# Shaping a minibinder against an HscB homolog

An exposed, largely helical surface poses an awkward chemical problem: a binder must shield its greasy side chains from water while accommodating the charges scattered among them. Here the surface belongs to the co-chaperone protein HscB homolog from Conchiformibius steedae, and the binder has 67 residues. All structures are computed, so read every effect on binding as a prediction, not a measurement.

Target sequence: MPCPFTLFSLPEQFPLDETALDTRYRELAAQFHPDRAAAASAFEQKQAVMMSAAVNEAYRVLRHPLERAAYLLQKHNIDADAPEHTHFAPEFLMQQMTWREQLAEADDSAAIQALQAEIAAAYHELLAQLHSAFEAEQYEAAAQLLRQGRFLDKMLKEIKNKLS

Starting binder: SYFGEGGMFEYMIEEGGLDLKELEELHEDHIAYLERKIKEHPERAEEIKAEIEKTKKEYEIAKKKLQ

Here is the predicted structure of the unmutated complex.
């Protein structure tokens, strides 16, 4: 896969213009749609198939802040899943345990929605901290924030499933 | 360009697994297509001729990777 930032003509950085990403994605998806290549050369048909797959994969990497962060850290030779990044600060562990207990005991939709709002606020604050870490070139700190973010994202998905 | 110096042809080798014969066939097909586009759209001739030259250059770079 080509570099996702190059493919979408975006700066290689954590802050992303989501409107520009979505606009560029629609342009590339239309340009390389197999239906447009049906009457074209064999070269253009093969290009359309391969480029469509590359565009979709690159879009998945960039649209999700945590996947984008993981890509950028890898470019700086930081594997966020490496053993030195596996433990959490005690205060984060305590907050996790509190949230899991609250979710397990929540019996109505209002209680679940209140918990969702609290965890979503923590997630957005973490994304702001992740942004600050990249701005300060603190890639080891960014790796730990990314791992915490993955936990919060997972909890938000679990809550979304409970509310549907 | 989204790719290295061999452009789309290089990407087709690396990700698509093309051999030399397949690469040559796609190159010839693309050049023939672009030459037809010049006849159909003479007002775009300079643009399309530039694309032909770029295609030939990228093809030669990509071909060297298979040899």
């Amino acid at each position: 896969m080509p570099c996702p930032f190059t493919l979408f003509s975006l700066p290689e950085q954590f802050p992303l213009d989501e409107t520009a990403l979505d606009t560029r994605y629609r342009e590339l998806a239309a340009q390389f749609h197999p239906d447009r290549a049906a009457a074209a050369s064999a070269f253009e048909q093969k290009q359309a198939v391969m480029m469509s797959a590359a565009v979709n994969e690159a879009y998945r990497v960039l649209r999700h802040p945590l996947e984008r962060a993981a890509y950028l850290l890898q470019k700086h030779n930081i594997d966020a899943d490496a053993p030195e990044h596996t433990h959490f600060a005690p205060e984060f562990l305590m907050q996790q345990m509190t949230w899991r207990e609250q979710l397990a005991e929540a019996d109505d939709s209002a209680a679940i929605q209140a918990l969702q709002a609290e965890i979503a606020a923590a997630y957005h604050e973490l994304l702001a901290q992740l942004h600050s870490a990249f701005e300060a070139e603190q890639y080891e700190a960014a790796a730990q924030l990314l791992r915490q973010g993955r936990f919060l994202d997972k909890m938000l998905k679990e809550i979304k499933n409970k509310l549907s | 360009s989204y790719f290295g110096e061999g452009g789309m042809f290089e990407y087709m080798i690396e990700e698509g697994g093309l051999d030399l014969k397949e690469l040559e066939e796609l190159h010839e097909d693309h050049i023939a297509y672009l030459e037809r586009k010049i006849k159909e759209h003479p007002e775009r001739a300079e643009e399309i001729k530039a694309e032909i030259e770029k295609t030939k250059k990228e093809y030669e770079i990509a071909k060297k990777k298979l040899q």

Initially, the binder's opening loop lies against target P2, L7 and M51. Its first helix runs along target F43, K46, Q47 and M50, and its second crosses the target stretch from S41 to E44. Each variant is built from, and compared with, the best design so far.

## The second helix and the opening loop

If L26->A is engineered into the binder, the target is predicted to find it a far looser partner. L26, in the second helix, packs against target A42 and F43; with alanine, no reliable bound arrangement emerges. A methyl group presumably leaves a gap beside the aromatic ring, though the binder's own packing could also suffer. Leucine stays.

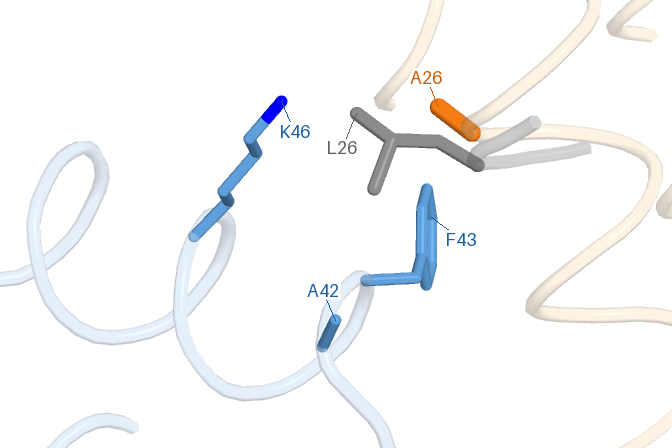
L26->A near target A42, F43 and K46, with the old side chain gray, the new one orange and target residues blue. These views use one predicted model apiece and draw its polar contacts as dashes; the discussion ignores those that don't recur across predictions.

The predicted effect of Y2->T is neutral. In the opening loop, tyrosine lies on target L7 and M51 and hydrogen-bonds to R24, whereas threonine touches P2 and L7. The ring and its hydrogen bond seem replaceable, but with nothing gained, Y2 remains.

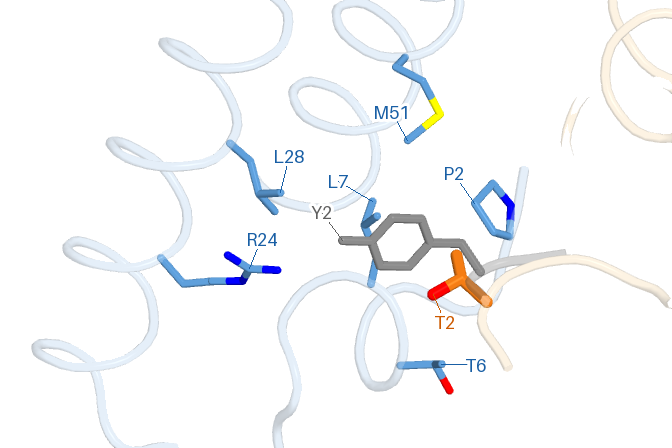
Y2->T with target P2, T6, L7, R24, L28 and M51.

Once Y33->D is made, the binder is expected to grip more tightly. This second-helix tyrosine rests on target S41 and E44, hydrogen-bonding to the latter. Aspartate keeps the S41 contact but sits near E44, a like charge. Meanwhile binder K37 gains a salt bridge to E44, and binder L18 loses contact with target K46. Removing the ring may let the lysine reach the glutamate, outweighing the repulsion. D33 is carried forward.

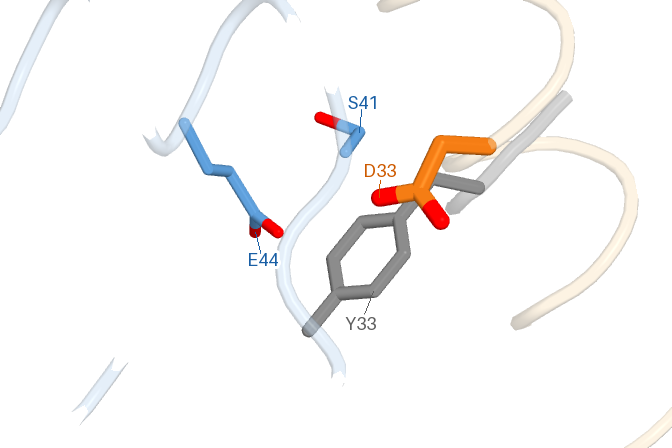
Y33->D beside target S41 and E44.

D29->E weakens predicted binding. One turn earlier in that helix, D29 hydrogen-bonds to target S41 and the backbone of A42 and F43, as a carboxylate often does at the start of a helix. Glutamate preserves these bonds and adds packing on S41, while binder L18 regains target K46. The contacts do not explain the setback, and aspartate stays.

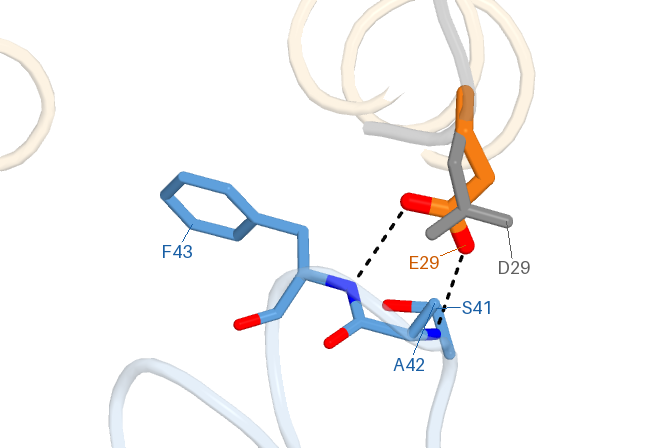
D29->E with target S41, A42 and F43.

## The first helix and its flanking loops

With F9->K engineered in, the target should find the binder a much looser partner in the model. F9, in the first helix, packs on target F43, but lysine makes no lasting contact. The binder shifts: its M8 leaves F43 for L7, and its Y2 moves from L7 to F43 and Q47. The two phenylalanines probably hold the binder in register, which a flexible, charged chain cannot do. F9 is retained.

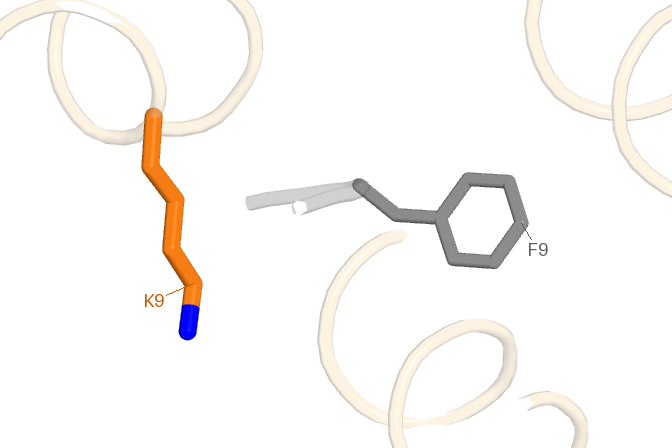
F9->K, with the old binder laid onto the new pose and no target residue close enough to draw.

The computed effect of L18->W is strongly negative. L18, in the loop between the first two helices, only grazes target K46, yet tryptophan leaves the complex without a dependable placement. So light a contact cannot explain this; the bulky indole may crowd the loop or disturb the helices. Leucine stays.

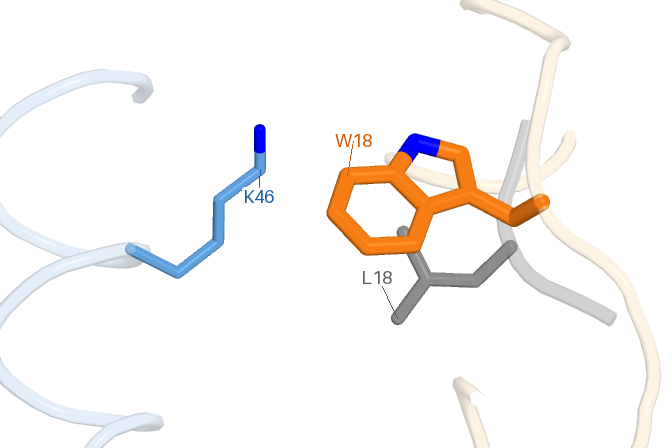
L18->W near target K46.

After F3->L, the modelled grip is tighter. In the opening loop, phenylalanine packs against target P2 and M51, while leucine merely brushes P2. However, binder Y11 now reaches target M51, and binder E15 hydrogen-bonds to the backbone of target M1. The smaller residue may let the first helix settle more comfortably. L3 joins D33 in the best design so far.

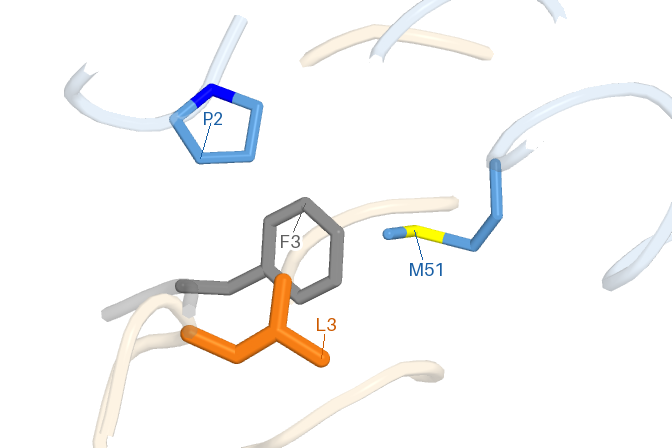
F3->L with target P2 and M51.

M12->L reduces predicted binding. From the first helix, methionine spans target F43, K46 and M50; leucine retains only the latter two. Both are hydrophobic, so the likely difference is shape, with the unbranched, flexible methionine fitting better. M12 is kept.

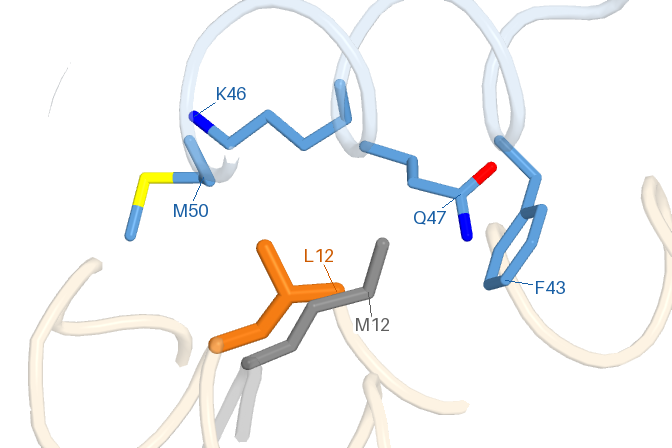
M12->L among target F43, K46, Q47 and M50.

## Around the target's F43 helix

If D29->E is introduced now, with L3 present, the target is predicted to find an essentially unchanged partner. Glutamate again preserves the hydrogen bonds to target S41, A42 and F43 and adds packing on S41. Its earlier penalty thus looks uncertain or dependent on background. It helps in neither setting, so D29 stays.

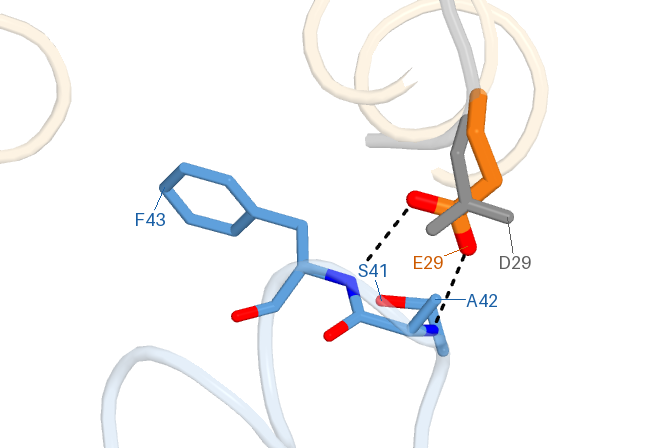
D29->E in the L3 background, with target S41, A42 and F43.

The modelled effect of H30->Y is neutral. This second-helix histidine packs on target F43, and tyrosine reaches both F43 and E44. Next door, though, binder D29 loses its packing on A42 and its hydrogen bonds to S41 and the F43 backbone. Gain and loss may cancel, and histidine remains.

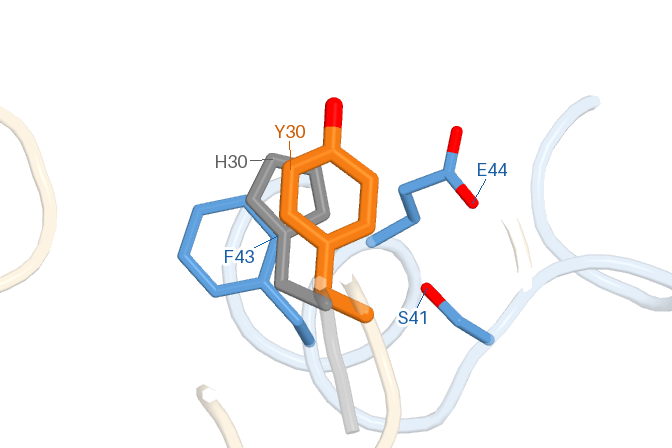
H30->Y with target S41, F43 and E44.

Once M12->Y is made, the binder is expected to hold more loosely. Tyrosine keeps methionine's contacts with target F43, K46 and M50, adds Q47, and hydrogen-bonds to the backbone of F43 and Q47. Binder M8, however, loses target M50. The rigid ring may fit at its neighbours' expense, a reminder that extra contacts need not help. Methionine stays.

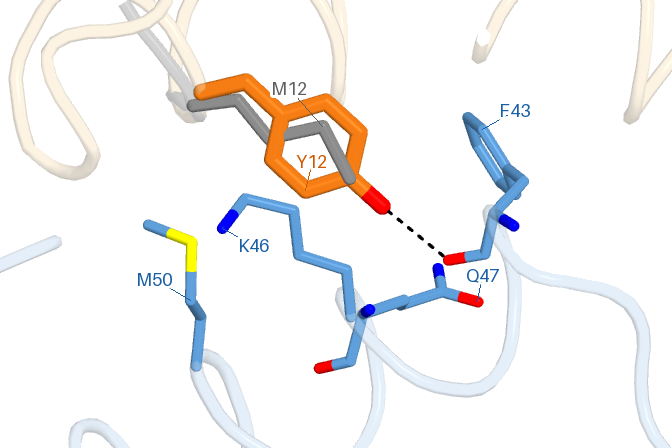
M12->Y among target F43, K46, Q47 and M50.

## The patch by the target's N-terminus and M50

E15->D has little effect on predicted binding. Late in the first helix, glutamate hydrogen-bonds to the backbone of target M1. The shorter aspartate rests on M50 instead, and binder Y11 picks up target A54. The hydrogen bond appears dispensable, but the exchange brings no advantage and is not kept.

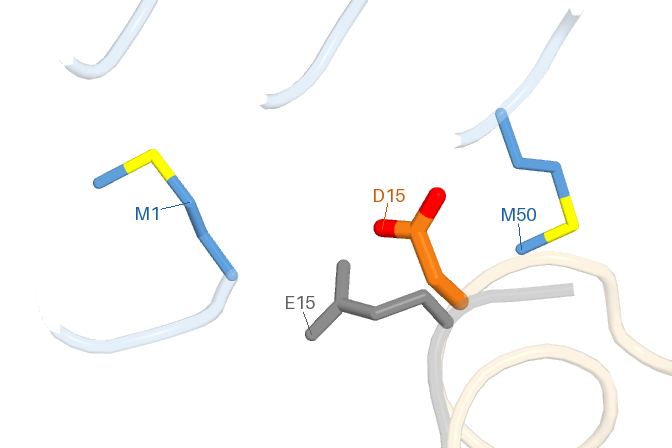
E15->D with target M1 and M50.

Engineer in M12->E, and the target is predicted to find a far looser partner. Methionine's packing on target F43, K46 and M50 gives way to no trustworthy pose at all. Although K46 could offer an opposite charge, stripping water from a carboxylate between F43 and M50 is probably too costly. M12 is retained.

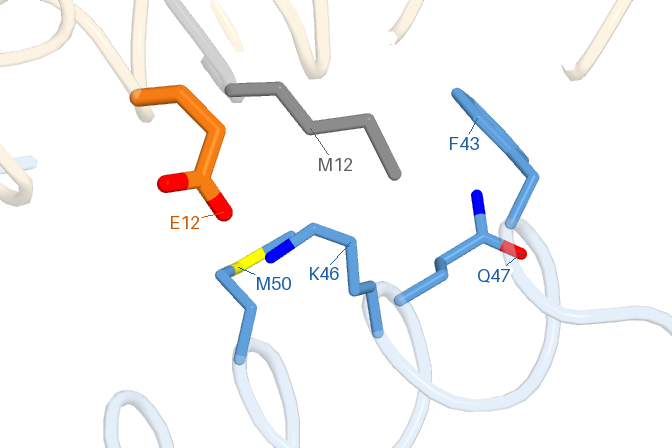
M12->E with target F43, K46, Q47 and M50.

The computed effect of E15->L is positive. Leucine trades the hydrogen bond to target M1 for packing against P2, M50 and A54. Binder M8 lets go of target F43 and M50, and binder Y11 also leaves M50. Covering this nonpolar patch with a compact, uncharged side chain apparently outweighs those losses. L15 is carried forward with L3 and D33.

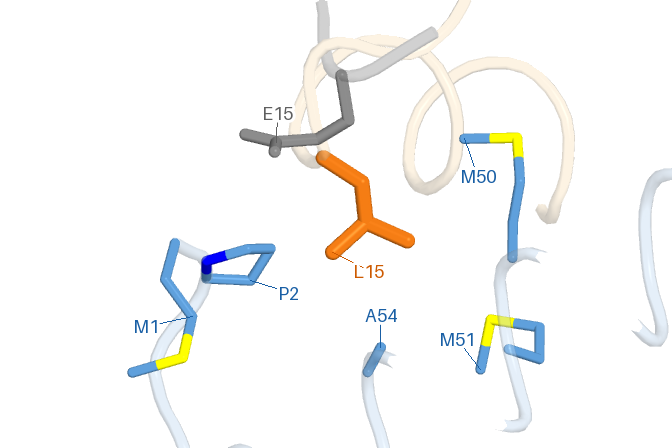
E15->L with target M1, P2, M50, M51 and A54.

With L15->Y in place, the modelled grip is much looser. Tyrosine abandons target P2, M50 and A54 and hydrogen-bonds to the M1 backbone. Binder M8 and M12 regain target F43, and binder Y11 regains M50, evidently without compensating. The ring seems too large to sit where leucine does, so L15 stays.

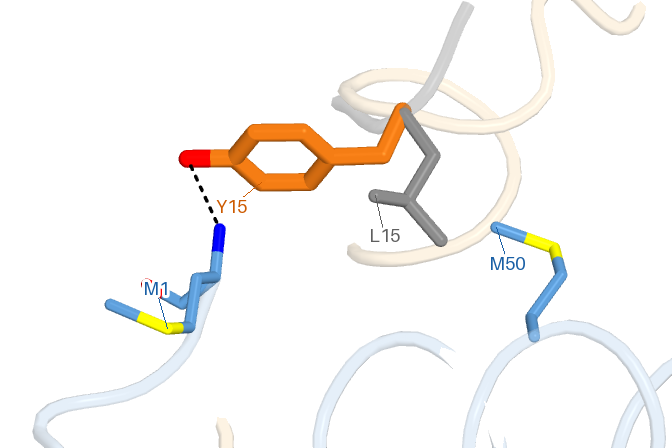
L15->Y near target M1 and M50, with the old binder laid onto the new pose.

## The edge at target F43 and E44

H30->V sharply weakens predicted binding. Histidine lies against target F43, whereas valine yields no credible docked arrangement. Since tyrosine is tolerated here, the position probably needs a ring's reach and flat face; valine is also less comfortable in helices. H30 is kept.

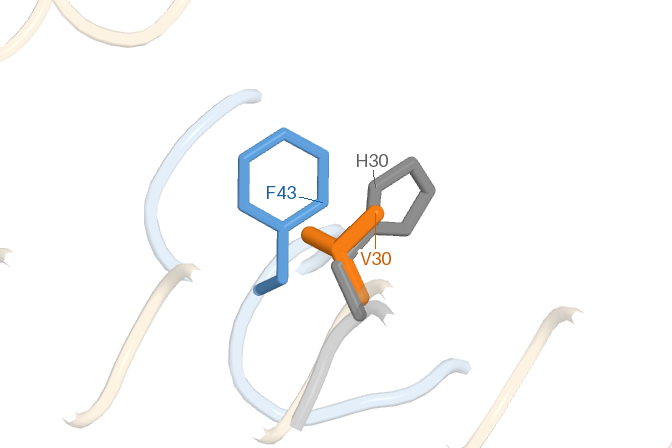
H30->V beside target F43, with the variant laid onto the earlier design's pose.

If K37->E is built in, the target is expected to find the binder a looser partner. The second-helix lysine forms a salt bridge with target E44, while glutamate makes no persistent contact. Reversing the charge removes an attraction and adds another acid near binder D33 and target E44, which plausibly explains the loss. Lysine stays.

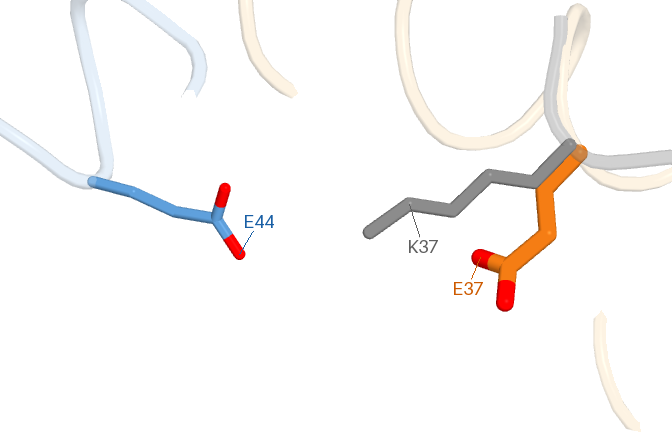
K37->E near target E44.

## What this target wants

The best design overall carries F3->L + E15->L + Y33->D. It is predicted to bind far better than the starting binder, with a confidently modelled interface.

Final binder: SYLGEGGMFEYMIELGGLDLKELEELHEDHIADLERKIKEHPERAEEIKAEIEKTKKEYEIAKKKLQ

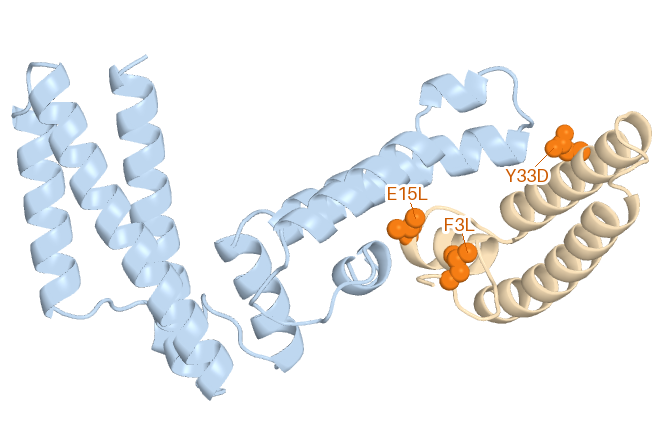
The final complex, with the target pale blue, the binder pale orange and side chains that differ from the start shown as orange spheres.

The predictions favor enclosing target F43 with an aromatic at binder position 9, leucine at 26 and a ring at 30. Along the same target helix, they favor flexible methionine at binder 12 against K46, Q47 and M50, and leucine at 15 over P2, M50 and A54. Binder M8 and Y11 both cover target M51, though neither is tested by mutation. In the opening loop, leucine is preferred to phenylalanine at 3, while 2 also accepts threonine.

At the polar edge, the models favor keeping aspartate at binder 29 against the backbone of target A42 and F43, aspartate over tyrosine at 33, and a positive charge at 37 for target E44. They argue against charge at binder 9 or 12, short side chains at 26 or 30, bulky rings at 12, 15 or 18, and an acid at 37.